# Mutating a nanobody against a YraN family protein

The target is a YraN family protein from Levyella, and the sequence used may cover just one domain of it. The binder is a nanobody of 125 residues. All structures and binding outcomes here are computer predictions, not measurements.

Target sequence: MSTTLQGRNAEQAVAALYQEHGYQILEHNFRSRHGEIDIIAARGQTLHFIEVKARTNKRYAYPQEAVCAWKRRRLSLTALYYLVRHPYLPYAVYLFDVAEVYLQQRRIRVLQNAFPMESSRWMS

Starting nanobody: QVQLQESGGGLVQAGGSLRLSCAASGRTFSPDMMGWFRKAPGKEREFVAAINVPFNFTYYADSVKGRFAFSRDNAKNTVYLQMNSLKPEDTAVYYCVAMFFRPTKPSARLLKRYWGQGTQVTVSS

The site includes a target helix spanning Arg73 to Arg85, the loop after it, and a strand around Tyr94. It also takes in the Arg33–His34 loop and a stretch from Asn113 toward the C-terminus. Numbering runs sequentially along each chain rather than following an antibody scheme. Each variant is made from the best design so far and compared with it.

## 1. Tyr59Leu + Arg109Leu

Predicted binding after Tyr59Leu + Arg109Leu is greatly reduced. Tyr59, in the binder's CDR2, lies against target Arg33, His34 and Tyr81 and hydrogen-bonds to His34. Arg109, in CDR3, rests on target Tyr94 and pairs with it backbone to backbone.

Leucine offers neither an aromatic ring nor a polar tip. The variant cannot be placed reliably on the target, however, and either mutation could be responsible.

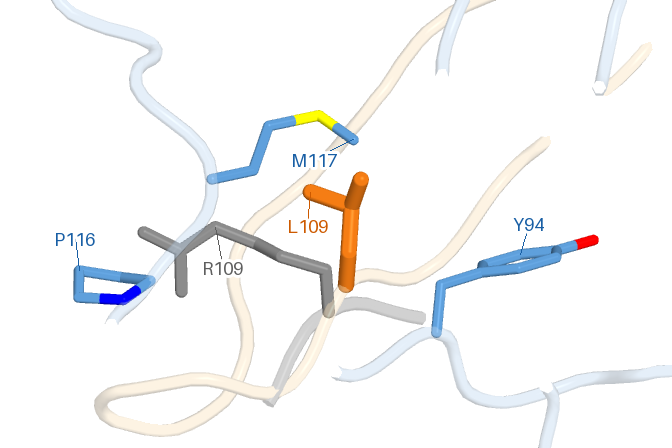
Arg109Leu near target Tyr94, Pro116 and Met117, with the old side chain gray, the new one orange and target residues blue. In every panel, a dashed line is a polar contact in that particular model; a bond that most other predictions lack is treated as absent in the text.

## 2. Phe55Ser

Phe55Ser is expected to make the nanobody bind worse. The CDR2 phenylalanine touches target Arg73, Leu77, Ser119 and Trp122. With serine, no dependable binding pose emerges, probably because so small and polar a side chain cannot cover the nonpolar surface around target Leu77.

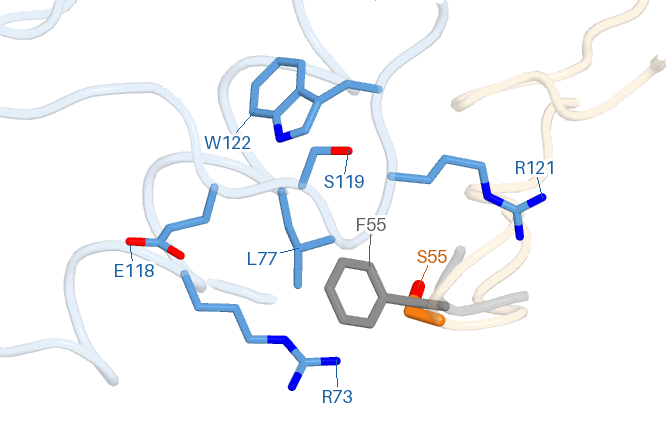
Phe55Ser with target Arg73, Leu77, Ser119 and Trp122.

## 3. Tyr59Arg

In silico, the Tyr59Arg variant's affinity falls far below that of the best design so far. Its position on the target is uncertain, but this time the loss belongs to a single mutation. Arginine can form hydrogen bonds, yet it probably fits less well than a tyrosine ring against target His34 and Tyr81. It also brings positive charge toward target Arg33.

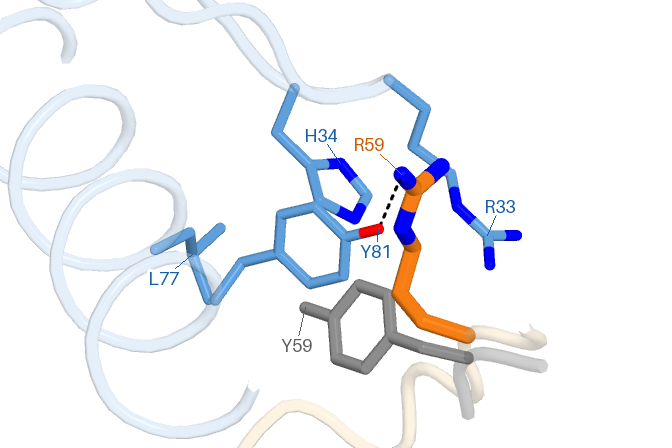
Tyr59Arg with target Arg33, His34, Leu77 and Tyr81.

## 4. Leu110Ile + Arg113Leu

After Leu110Ile + Arg113Leu, predicted binding is about the same. In CDR3, Ile110 only grazes target Ala92, where leucine sat against it. Binder Leu113 keeps the contact with target Pro87 but cannot make arginine's hydrogen bond to its backbone.

Nearby, binder Leu111 loses its contact with target Leu83 and its backbone bond to Ala92. These losses do not explain the level outcome, and the starting design stays.

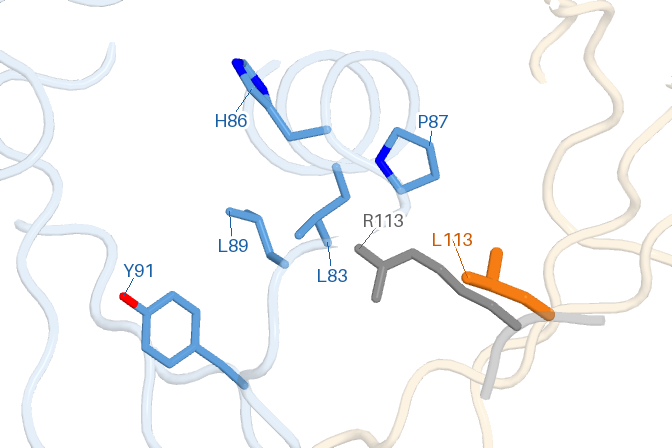
Arg113Leu with target Leu83, His86, Pro87 and Leu89.

## 5. Ser107Tyr

Ser107Tyr is predicted to make the nanobody bind better. The CDR3 serine hydrogen-bonds to target Asn113, whereas tyrosine spreads across target Asn113, Ala114, Phe115 and Pro116. Aromatic rings pack well against proline and phenylalanine, and this broader cover probably outweighs the lost bond. Although binder Phe55 no longer touches target Ser119, this variant becomes the best design so far.

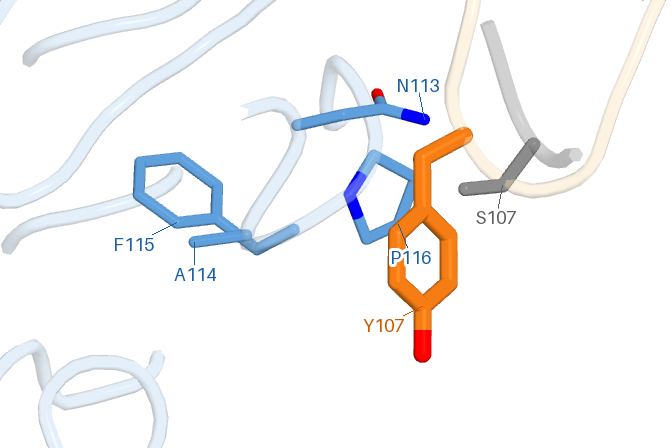
Ser107Tyr with target Asn113, Ala114, Phe115 and Pro116.

## 6. Tyr59Asn + Arg109Leu

The computed affinity of the Tyr59Asn + Arg109Leu variant declines sharply. No trustworthy pose shows whether binder residue 109 still pairs with target Tyr94. Asparagine is polar but short, and is unlikely to reproduce Tyr59's hydrogen bond and packing together. Since replacing Tyr59 alone was already costly, this result says little about Leu109.

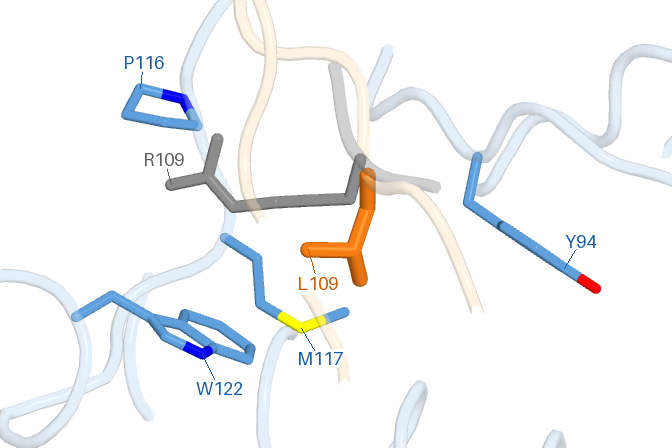
Arg109Leu with target Tyr94, Pro116, Met117 and Trp122.

## 7. Asn52His

Modelled binding after Asn52His is essentially unchanged. The CDR2 asparagine just brushes target Leu77 and Leu80, while the larger histidine settles against Leu77. Binder Phe47 also gains contact with target Val84, and binder Phe57 with target Arg33. Extra contacts do not always bring a predicted gain, and the mutation is not kept.

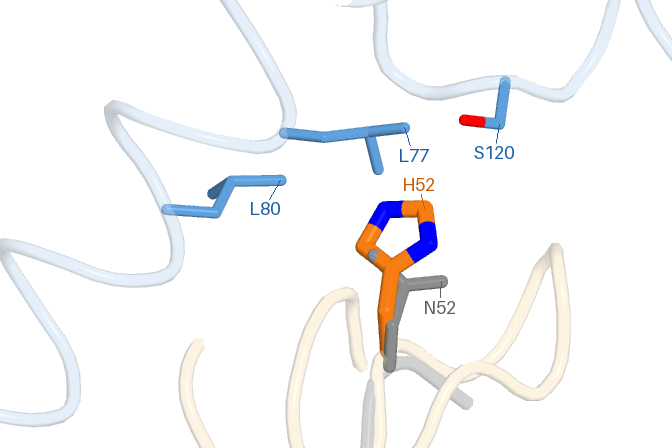
Asn52His with target Leu77, Leu80 and Ser120.

## 8. Phe55His + Tyr59Ser

Phe55His + Tyr59Ser is expected to make the nanobody bind much worse. Histidine puts a smaller, more polar ring where Phe55 met target Arg73 and Leu77. Serine removes the ring that lay on target His34 and Tyr81. The complex is too uncertain to read new contacts from, and the two effects cannot be separated.

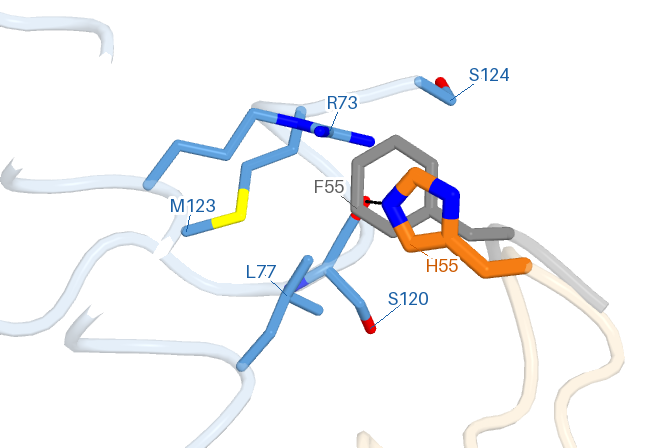
Phe55His with target Arg73, Leu77 and Ser120.

## 9. Phe29Gly + Arg113Tyr

In silico, the Phe29Gly + Arg113Tyr variant's affinity improves over the best design so far. Position 29, in CDR1, has no lasting target contact with either residue. In the preceding design, binder Arg113 touches target Pro87 and hydrogen-bonds to the backbone of Leu83 and His86.

Tyrosine keeps the Leu83 bond and packs against both Leu83 and Pro87, so its ring and hydroxyl plausibly suit this helix end. Binder Phe37 also reaches target Arg85, and binder Phe57 reaches target Arg33. An indirect effect of Gly29 remains possible, and both mutations are carried forward.

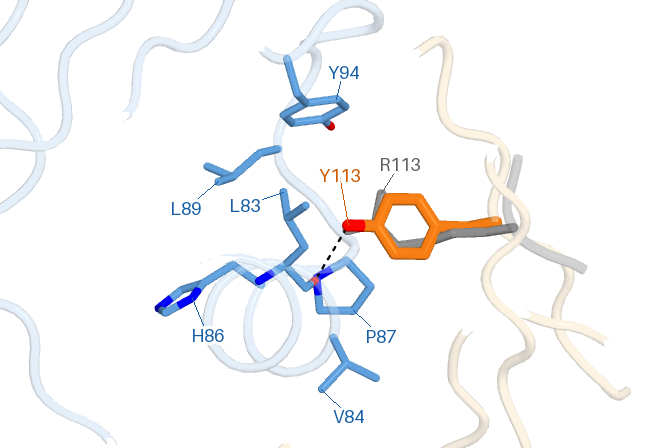
Arg113Tyr with target Leu83, Val84, His86 and Pro87.

## 10. Phe55Gln + Tyr113Leu

Predicted binding after Phe55Gln + Tyr113Leu is strongly reduced. Where Phe55 lay on target Leu77 and Ser120, glutamine merely skims Arg73, Leu77, Ser119 and Arg121. Binder Leu113 still touches target Pro87 but gives up both packing and hydrogen bonding with Leu83. Each mutation removes a ring and thins the local contacts, so both may contribute.

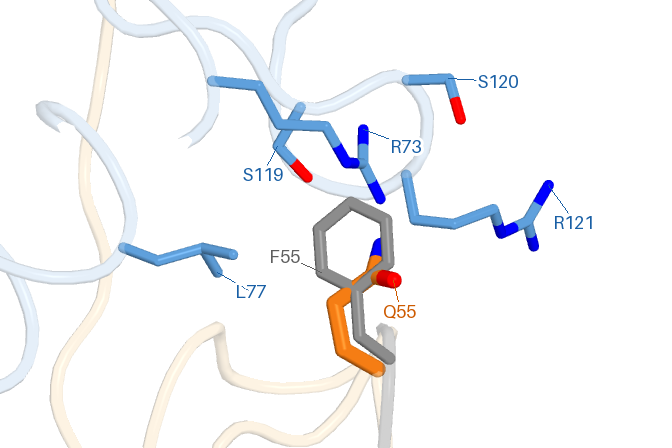
Phe55Gln with target Arg73, Leu77, Ser119, Ser120 and Arg121.

## 11. Phe57Asn + Tyr59Ile

Phe57Asn + Tyr59Ile is predicted to make the nanobody bind far worse. In CDR2, Phe57 covers target Arg33, His34 and Leu77, while Tyr59 meets target His34 and Tyr81. The variant loses both rings and the hydroxyl that bonds to His34, and it yields no reliable pose. The result fits a need for aromatic residues here without isolating position 57.

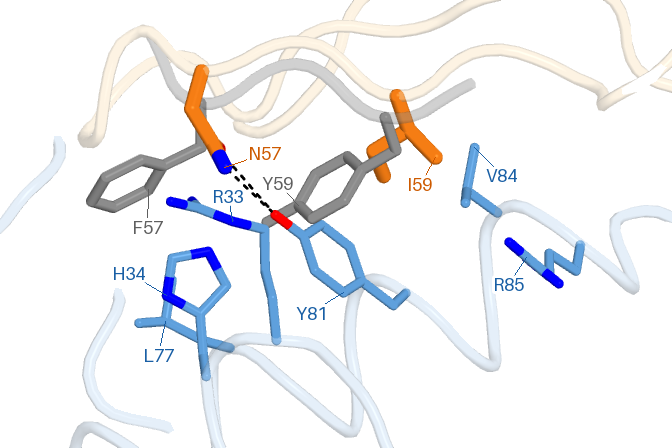
Phe57Asn + Tyr59Ile with target Arg33, His34, Leu77 and Tyr81.

## 12. Phe101Leu + Arg109Tyr

The Phe101Leu + Arg109Tyr variant's computed affinity rises above that of the best design so far. In CDR3, Leu101 keeps phenylalanine's contacts with target Leu80 and Met117 but loses Leu83. Tyr109 preserves arginine's backbone pairing with target Tyr94 and its hydrogen bond to the Met117 backbone, and adds packing on Pro116 and Met117.

Binder Met99 gains contact with target Leu80, and binder Ala108 with target Leu95. Adding nonpolar packing while keeping the hydrogen bonds is a plausible source of the gain, though neither mutation is tested alone. Both are kept.

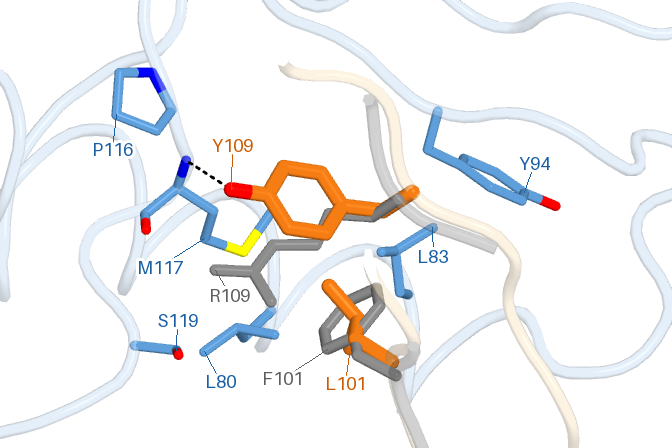
Phe101Leu + Arg109Tyr with target Leu80, Leu83, Tyr94, Pro116 and Met117.

## 13. Phe57Tyr

After Phe57Tyr, modelled binding stays about level. The ring still covers target Arg33, His34 and Leu77, and the added hydroxyl finds no hydrogen bond to the target. Binder Phe47 gains contact with target Tyr81, while binder Thr58 loses its backbone bond to target Arg33. Either ring appears acceptable, and Phe57 stays.

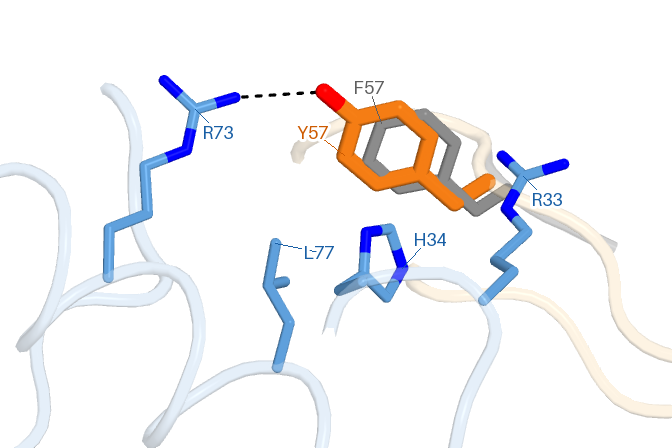
Phe57Tyr with target Arg33, His34, Arg73 and Leu77.

## 14. Asn52Glu + Tyr107Leu

Asn52Glu + Tyr107Leu is expected to make the nanobody bind much worse. Binder Leu107 retains target Asn113 and Pro116 but no longer covers Ala114 and Phe115. Binder Glu52 touches and hydrogen-bonds to target His34, while binder Tyr59 loses its own bond to that histidine and binder Phe57 leaves target Leu77.

A new salt bridge between binder Asp32 and target Arg121 does not rescue the variant. The smaller side chain at 107, the disturbed CDR2 contacts, or both may explain the loss.

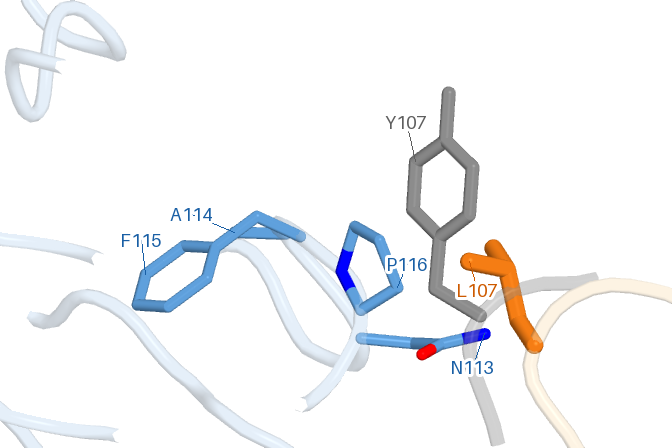
Tyr107Leu with target Asn113, Ala114, Phe115 and Pro116.

## 15. Leu111Arg

In silico, the Leu111Arg variant's affinity improves over the best design so far. The CDR3 leucine rests on target Leu83 and Tyr94. Arginine keeps Tyr94, adds Pro87 and Leu89, and hydrogen-bonds to the backbone of Leu83, His86 and Pro87.

Carbonyl oxygens at a helix's C-terminal end often lack partners, so arginine's positively charged hydrogen-bond donors probably suit this spot. Binder Leu101 now touches target Leu83, and binder Tyr113 shifts its hydrogen bond from target Leu83 to Val84. The mutation is kept.

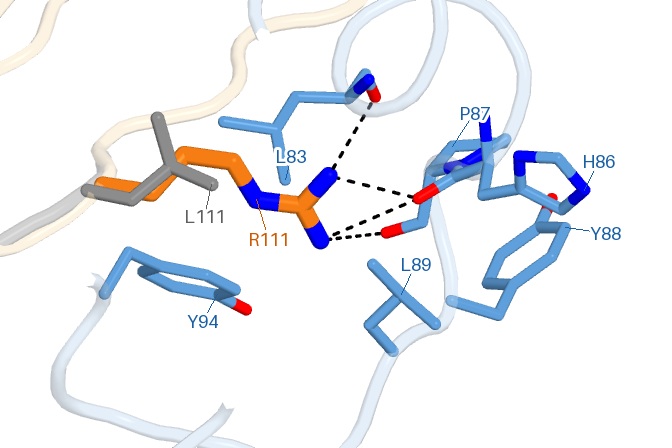
Leu111Arg with target Leu83, His86, Pro87, Leu89 and Tyr94.

## The resulting design

The best design overall carries Phe29Gly + Phe101Leu + Ser107Tyr + Arg109Tyr + Leu111Arg + Arg113Tyr. It is predicted to bind far better than the starting nanobody, and its interface is modelled with confidence.

Final nanobody: QVQLQESGGGLVQAGGSLRLSCAASGRTGSPDMMGWFRKAPGKEREFVAAINVPFNFTYYADSVKGRFAFSRDNAKNTVYLQMNSLKPEDTAVYYCVAMFLRPTKPYAYLRKYYWGQGTQVTVSS

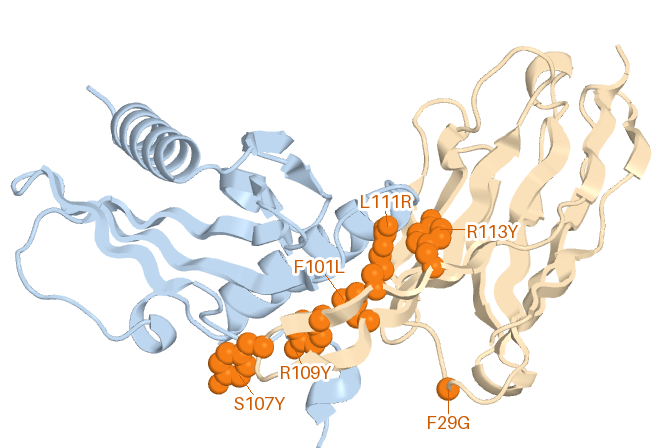
The whole final complex, with the target pale blue, the binder pale orange and side chains that differ from the start as orange spheres.

## What this target wants from a binder

The predictions favor aromatic CDR2 residues against the target's helix and His34 loop: phenylalanine at 55, phenylalanine or tyrosine at 57, and tyrosine at 59. Binder Met33, Met99 and Leu101 supply nonpolar cover for target Leu80, Leu83 and Val84.

In CDR3, they favor tyrosine at 107, over target Asn113 to Pro116, and arginine at 111, bonding to the backbone at the helix end. Tyrosines at binder positions 109 and 113 also combine packing with hydrogen bonds to the target backbone, although each is supported only as part of a pair of mutations.

The predictions argue against replacing binder Tyr59, as every variant that does so fares far worse. They also discourage small or polar residues at binder position 55, and call for caution over an acidic residue at 52 combined with a smaller one at 107.